Substitutions at the interface of an antibody Fv with a DUF2017 family protein

A glutamate, one helical turn from a phenylalanine, marked the binding site on the target, a DUF2017 family protein from Microbacteriaceae. All structures and binding outcomes described here were predicted computationally, and none was measured.

Target sequence: MNLTTERLIKLRADAQLERDTFLEHRVRMGEDPSVAYDLVPQVDELVVLTLRDEMLEERGQLAEYELARLAASSGSADADVHRANADRVEFELLREIAESVPELTVAVWRSADRLDL

Starting Fv: VH: DVQLQESGPSLVKPSQTLSLTCSVTGDSISSDLWSWIRKFPGNRLEYMGYVSPTVLKGYNPSLKSRISITRDTSKNQYYLDLNSVTTEDTATYYCANLDLEYWGQGTLVTVSA VL: DIVLTQSPATLSVTPGNSVSLSCRASQSLGNRLHWYQQKSHESPRLLIKAVSQLESGIPSRFSGSGSGTDFTLSINSVETEDFGMYFCQQFSENTATFGGGTKLEIK

Computed backbone of the complex, before any changes:
């Protein structure tokens, strides 16, 4: 993909707003700010997940990916197949993001760690 | 003045997927995070989960193998899908914001053969 | 998982008298405990957040107290519009839980 500086700034701003909204909720509801801070992914991790979803949508794969993740967490006989398929697709997308946007490389590794990829 | 309205079927058969829509008016769904809650017969409330305008979401662990909450910012709506329902999923379903300050009116969904 | 246990399940009271509703958590919540009211045929309504913070528009006869695992909602001089269900609630990492509720009814 080809990501402009302007688009990256917008993605970071949107992710920051969403993170702030969640943190303000937790603090309003009595959570220690330091604990609340650790409950949500960092801004650039949210940007990586947003880019992944946009790439899936552009390729017509978002609904299929989300259904595969849901099926992977089920007790069905083919849950392992669904997990493997979803993991492969996500690994390819995460690698592509890191190659295309070096500024996000650390966030890509954090996202992969959370997914055990 | 934010208003939320649930819509969807009132009757669902066991093993099917329960699908509900929450329509939000008076504010953009991009300005908050949004929840689903249900009330069982006998007045027990269960928090089901939330979704954000972008990628944050969280699900009740008891439901995580069966639940999906999604949104469509262009329609100002968010959605509940609960798969593989049983009669124990019969409840009144509410949409609400993350703070649980604004609630829809609730919609009764009965799961019956 | 955090379990919230409310007692009593039903509380009968004559209007004008005062009541206290109990909520007990299976682990310490600090101040992360909230109270909701639900009247018949209505959606739940937030009364008190963070143990003792009264929401805007809620009458001052409502108050909350407690900390850690033991919390109380108090209604001083119950009025007829106060009858209904009362729930305690907390937010955890990725979800929330409600207590089983206390039904406040006319004696």
């Amino acid at each position: 993909m080809n990501l402009t500086t302007e688009r990256l700034i917008k993605l970071r701003a949107d992710a920051q707003l969403e993170r702030d909204t969640f943190l303000e909720h937790r603090v309003r509801m009595g959570e220690d700010p330091s604990v609340a801070y650790d409950l949500v992914p960092q801004v650039d991790e949210l940007v990586v997940l947003t880019l992944r979803d946009e790439m899936l949508e552009e390729r017509g794969q978002l609904a299929e990916y989300e259904l595969a993740r849901l099926a992977a967490s089920s007790g069905s006989a083919d849950a392992d197949v669904h997990r493997a398929n979803a993991d492969r697709v996500e690994f390819e997308l995460l690698r592509e993001i890191a190659e295309s946007v070096p500024e996000l490389t650390v966030a890509v590794w954090r996202s992969a760690d959370r997914l055990d990829l | 003045d934010v208003q939320l309205q649930e819509s969807g079927p009132s009757l669902v058969k066991p093993s099917q997927t329960l699908s509900l829509t929450c329509s939000v008016t008076g504010d953009s769904i991009s300005s908050d995070l949004w929840s689903w809650i249900r009330k069982f017969p006998g007045n027990r409330l269960e928090y089901m989960g939330y979704v954000s305008p972008t990628v944050l979401k969280g699900y009740n662990p008891s439901l995580k193998s069966r639940i999906s909450i999604t949104r469509d910012t262009s329609k100002n709506q968010y959605y509940l899908d609960l798969n593989s329902v049983t009669t124990e999923d019969t409840a009144t379903y509410y949409c609400a914001n993350l703070d649980l300050e604004y609630w829809g009116q609730g919609t009764l969904v009965t799961v019956s053969a | 998982d955090i379990v919230l246990t409310q007692s009593p399940a039903t509380l009968s009271v004559t209007p004008g008298n005062s009541v206290s509703l109990s909520c007990r958590a299976s682990q310490s919540l600090g101040n992360r405990l909230h109270w909701y009211q639900q009247k018949s045929h209505e959606s739940p309504r937030l009364l008190i957040k963070a143990v003792s913070q009264l929401e805007s528009g809620i009458p001052s006869r409502f108050s909350g107290s407690g900390s850690g695992t033991d919390f109380t909602l108090s209604i001083n001089s119950v009025e007829t519009e106060d009858f209904g269900m009362y729930f305690c609630q907390q937010f955890s990492e990725n979800t929330a839980t409600f207590g089983g509720g206390t039904k406040l009814e006319i004696k």

Binder residues are labelled HC (heavy chain) or LC (light chain), and unlabelled residues belong to the target. Numbering is sequential along each chain. Each trial was compared with the parent, the best design at that point.

1. Where HC leucine 56 was changed to asparagine and LC arginine 32 to alanine, predicted affinity slipped. HC Leu56 had lain against Glu18, Phe22, Val40 and Leu46, with a backbone hydrogen bond to Glu18, whereas asparagine only grazed the site. LC Ala32 gave up a salt bridge to Glu31. Either loss could have been responsible.

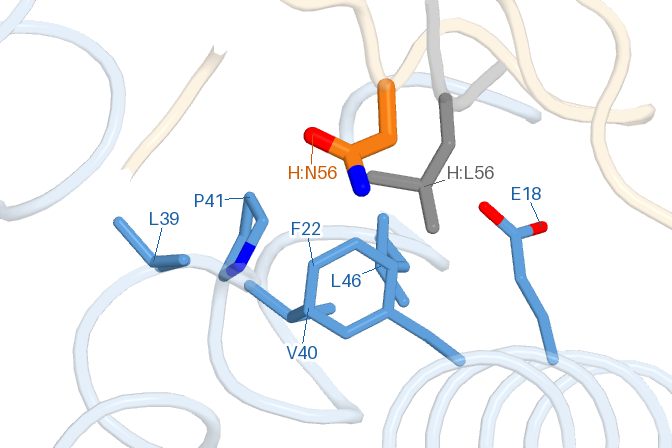
HC leucine 56 to asparagine near Glu18, Phe22, Val40 and Leu46, with the old side chain gray, the new one orange and target residues blue. Only one of the repeated predictions is pictured each time, with dashes for its possible hydrogen bonds; only those that persist from model to model count as bonds in the text.

2. Modeling suggested that, upon changing HC leucine 98 to isoleucine and HC aspartate 99 to glutamine, the binder lost affinity. Isoleucine still met Phe22 and His25. Glutamine lost the hydrogen bond to His25 and replaced the salt bridge to Arg28 with a hydrogen bond, while HC Glu101 took up the charge pairing. The bridge from LC Arg32 to Glu31 also disappeared.

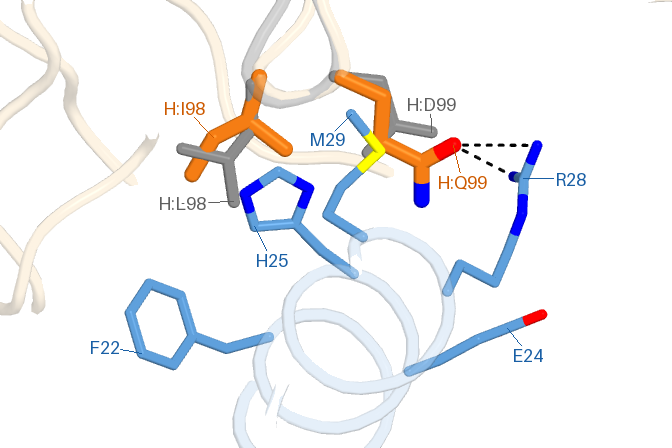
HC leucine 98 to isoleucine and HC aspartate 99 to glutamine, beside Phe22, His25 and Arg28.

3. The variant combining HC serine 52 to tryptophan with HC aspartate 99 to asparagine showed poorer predicted binding. Tryptophan reached Arg19, Phe22 and Val40, but Glu18 lost its hydrogen bonds to HC Ser52 and HC Leu56, perhaps through crowding. Asparagine bonded to the His25 backbone and left Arg28 to HC Glu101.

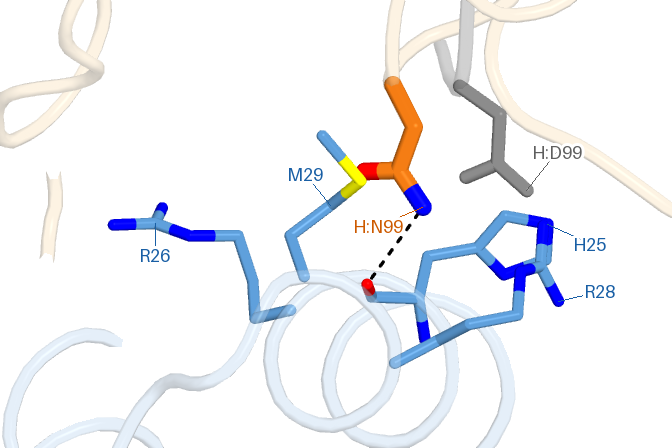
HC aspartate 99 to asparagine, beside His25, Arg28 and Met29.

4. Where HC proline 53 was changed to arginine, computed affinity was essentially preserved. Proline had only brushed Glu18, and arginine formed a salt bridge with Asp14. Surface ion pairs often repay little more than the cost of displacing water, which may have applied here. The parent was retained.

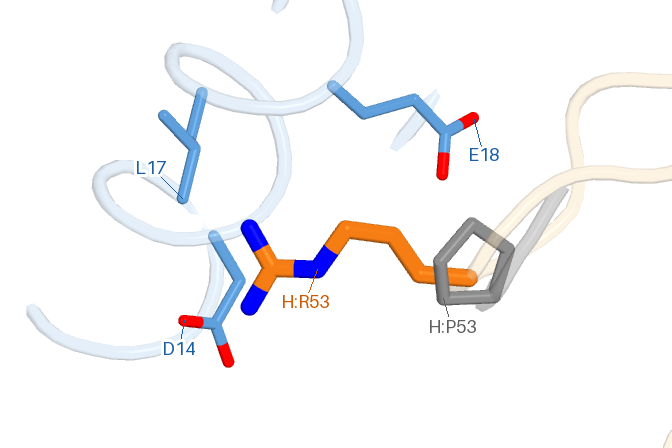
HC proline 53 to arginine, near Asp14, Leu17 and Glu18.

5. Modeling suggested that changing LC glutamate 93 to glutamine cost affinity. Both residues made a backbone hydrogen bond with Arg26 and rested against Leu39, so the contacts did not explain the decline.

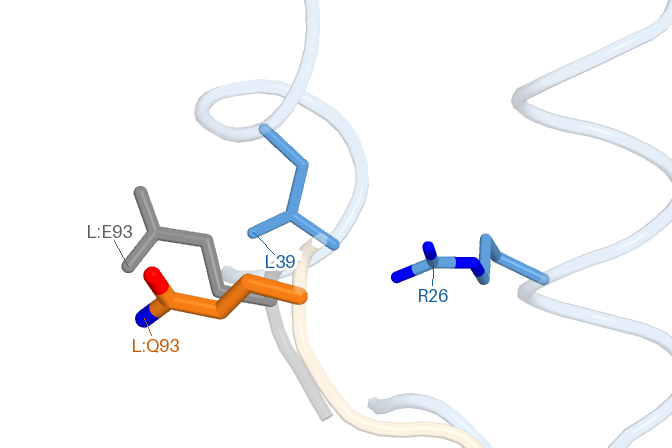
LC glutamate 93 to glutamine, with Arg26 and Leu39.

6. The variant carrying HC proline 53 to phenylalanine and HC valine 55 to phenylalanine was predicted to bind less well. HC Phe53 scarcely reached the target. HC Phe55 kept Leu46 and Thr50 and added Asp14, Ala15 and Glu18 as packing partners, but left Leu49. A compact side chain may have suited the leucine patch better, although neither substitution was tested alone.

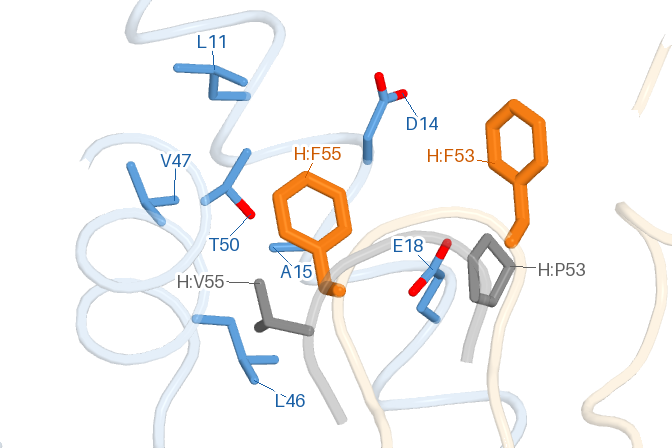
HC proline 53 and HC valine 55, each to phenylalanine, near Asp14, Glu18, Leu46 and Thr50.

7. Where HC threonine 54 was changed to arginine, predicted affinity climbed. The threonine hydroxyl's hydrogen bond to Glu18 was lost, but the backbone bond remained, and arginine both lay along Asp14 and formed a salt bridge with it. Either the added packing or the complementary charge could have helped on this acidic helix face. This design became the parent.

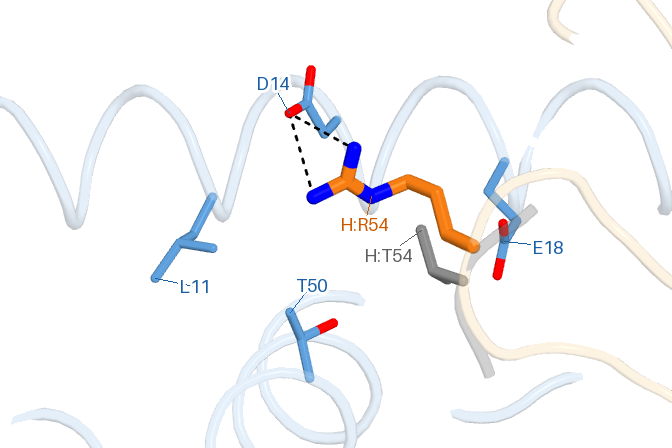
HC threonine 54 to arginine, near Asp14 and Glu18.

8. Modeling suggested that, upon changing HC valine 55 to alanine and LC arginine 32 to lysine, the binder lost affinity. Lysine preserved the contacts with Gly30 and Glu31, including the salt bridge. Alanine still touched Leu49 but fell short of Leu46 and Thr50, making reduced nonpolar packing the likelier cause.

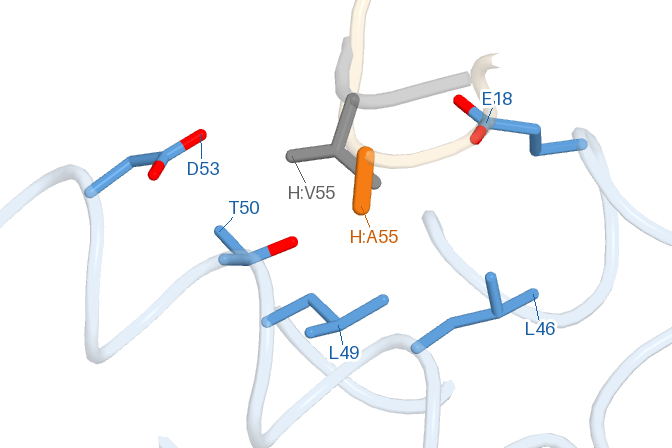
HC valine 55 to alanine, facing Leu46, Leu49 and Thr50.

9. The HC aspartate 99 to tyrosine variant showed far poorer predicted binding. The ring lay against His25, Arg26 and Met29 without aspartate's polar links to His25 and Arg28. LC Phe91 also parted from His25, and HC Leu56 from Val40, suggesting that the added bulk disturbed packing across the interface.

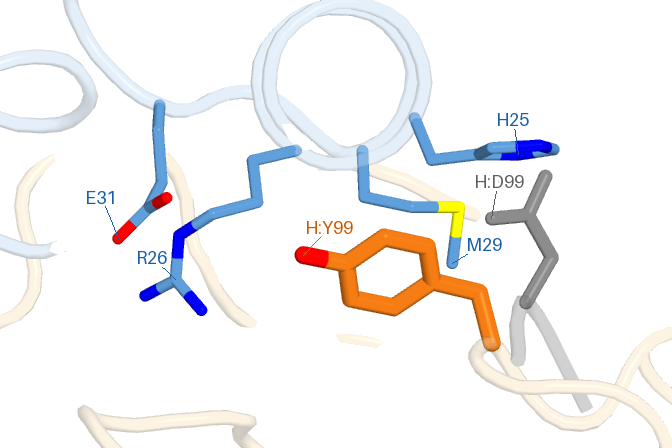
HC aspartate 99 to tyrosine near His25, Arg26 and Met29, with the old binder superimposed on the new pose.

10. Where LC threonine 95 was changed to valine, modeled affinity fell. Threonine had made only glancing contact with Arg26, and valine made no lasting contact. His25 lost LC Phe91 while gaining contacts with HC Asp32 and HC Asp99, so the effect may have been indirect.

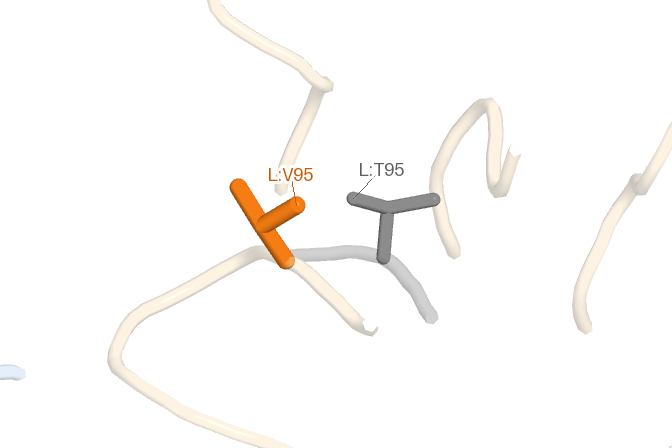
LC threonine 95 to valine, with no target residue near enough to draw.

11. Modeling suggested that changing HC leucine 98 to glutamine and LC phenylalanine 91 to serine caused a large loss of affinity. Leucine had covered Phe22 and His25, and phenylalanine His25, Arg26 and Met29. Glutamine found no stable partner on the target, and serine offered only a backbone hydrogen bond to Arg26. Together, the polar replacements probably stripped this helix of much of its hydrophobic cover.

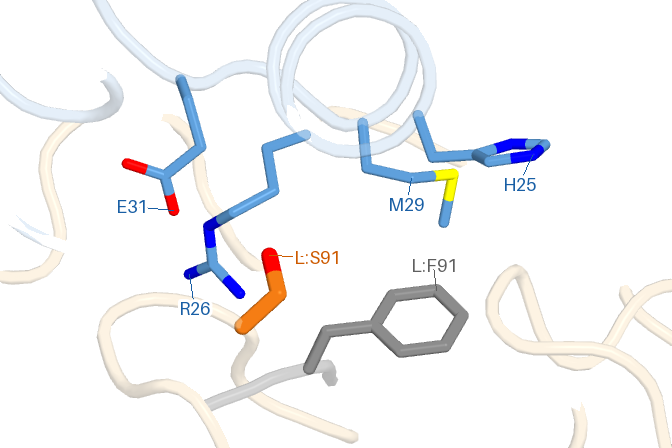
LC phenylalanine 91 to serine, beside His25, Arg26 and Met29.

12. The variant pairing HC leucine 98 to serine with HC aspartate 99 to asparagine showed weaker computed binding. Both new residues hydrogen-bonded to His25, but leucine's packing against Phe22 and His25 was gone, and Arg28 again paired with HC Glu101 instead. The hydrogen bonds apparently did not make up for these changes.

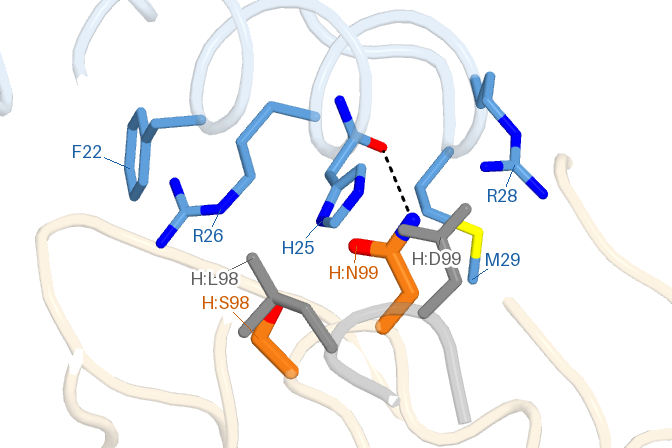
HC leucine 98 to serine and HC aspartate 99 to asparagine, near Phe22, His25 and Arg28.

13. Where HC serine 52 was changed to glycine and HC arginine 54 to isoleucine, predicted affinity rose. Glycine gave up a hydrogen bond to Glu18. Isoleucine lost the Asp14 salt bridge but kept the packing against Asp14 and Glu18 and the backbone bond to the latter. Elsewhere, HC Pro53 settled against Glu18, HC Leu33 reached Phe22, and HC Lys57 formed a salt bridge with Glu66. The loop may have seated more closely, though neither substitution could be credited alone. Both passed into the new parent.

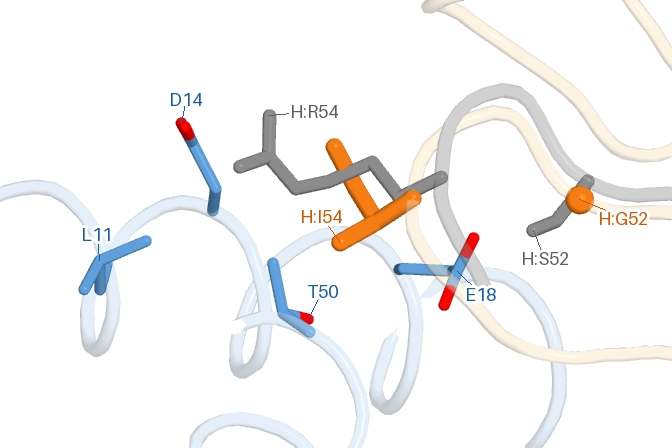
HC serine 52 to glycine and HC arginine 54 to isoleucine, near Asp14 and Glu18.

14. Modeling suggested that, upon changing HC leucine 56 to histidine, affinity dropped sharply. Histidine added a hydrogen bond to Glu18 but lost Val40, and the bridge from HC Lys57 to Glu66 broke. A flat, polar ring was probably a poor match for the hydrophobic surface formed by Phe22, Val40 and Leu46.

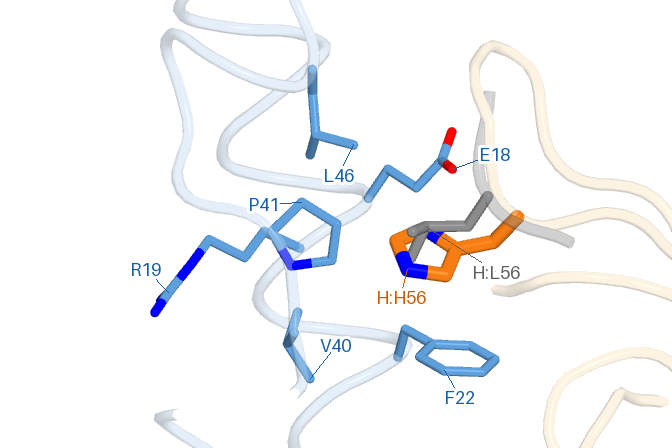
HC leucine 56 to histidine, among Glu18, Phe22, Val40 and Leu46.

15. The variant with HC aspartate 99 to glycine and LC glutamate 93 to proline showed roughly unchanged predicted binding. Glycine only skimmed His25 and Met29, leaving Arg28 to HC Glu101. Proline made a backbone hydrogen bond with Arg26, which the parent's glutamate by then hardly touched. Either the aspartate was dispensable or proline offset its loss. Neither substitution was carried forward.

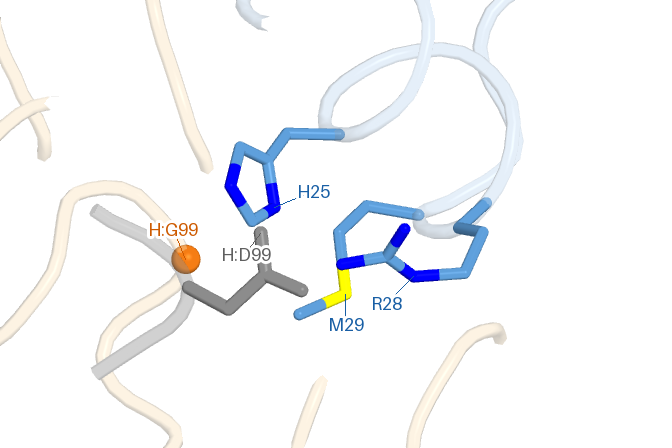
HC aspartate 99 to glycine, beside His25, Arg28 and Met29.

16. Where HC leucine 56 was changed to alanine and HC aspartate 99 to asparagine, predicted affinity fell steeply. Alanine retained Glu18 and Phe22 but no longer reached Val40 or Leu46, and asparagine ceded Arg28 to HC Glu101. The binder shifted on the target and lost its salt bridges to Glu31 and Glu66. An underfilled hydrophobic patch probably contributed, though the asparagine's share was unknown.

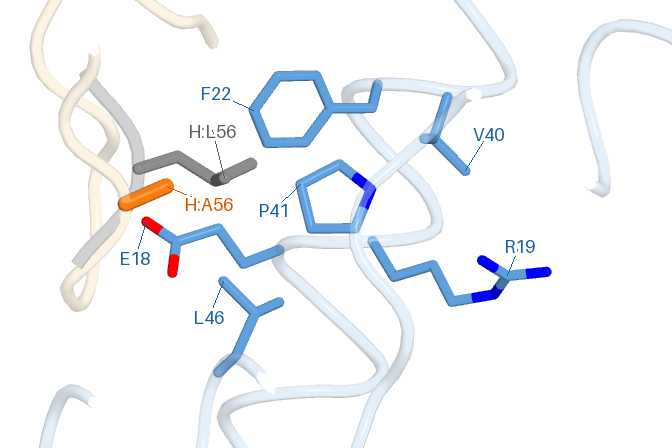
HC leucine 56 to alanine, among Glu18, Phe22, Val40 and Leu46.

The best design overall came from trial 13 and differed from the start by HC serine 52 to glycine and HC threonine 54 to isoleucine. It was predicted to bind far better than the starting Fv, and its interface was modeled with confidence.

Final Fv: VH: DVQLQESGPSLVKPSQTLSLTCSVTGDSISSDLWSWIRKFPGNRLEYMGYVGPIVLKGYNPSLKSRISITRDTSKNQYYLDLNSVTTEDTATYYCANLDLEYWGQGTLVTVSA VL: DIVLTQSPATLSVTPGNSVSLSCRASQSLGNRLHWYQQKSHESPRLLIKAVSQLESGIPSRFSGSGSGTDFTLSINSVETEDFGMYFCQQFSENTATFGGGTKLEIK

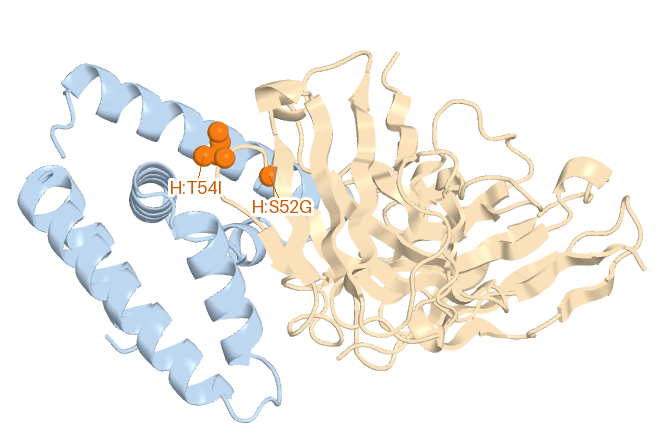
The final complex, with the target pale blue, the binder pale orange and side chains that differ from the start as orange spheres.

The predictions favored a binder that held Glu18 through backbone hydrogen bonds from HC positions 54 to 56, with aliphatic side chains around them. The clearest preference was for HC Leu56 against Phe22, Val40 and Leu46, with HC Val55 beside it on Leu46 and Leu49. At HC position 54, both favored residues reached Asp14, and no positive charge was needed when isoleucine accompanied HC Gly52.

Farther along the helix, the predictions favored keeping HC Leu98 and LC Phe91 as hydrophobic cover for Phe22, His25 and Met29, and LC Arg32 opposite Glu31, although this evidence came from paired substitutions. LC Thr95 was also worth keeping, and at HC position 99 only glycine, together with LC Pro93, matched aspartate. Designs fared worse when the hydrophobic anchors were shortened or made polar, or when they carried new aromatic bulk at HC positions 52, 55 or 99, even where those substitutions added contacts.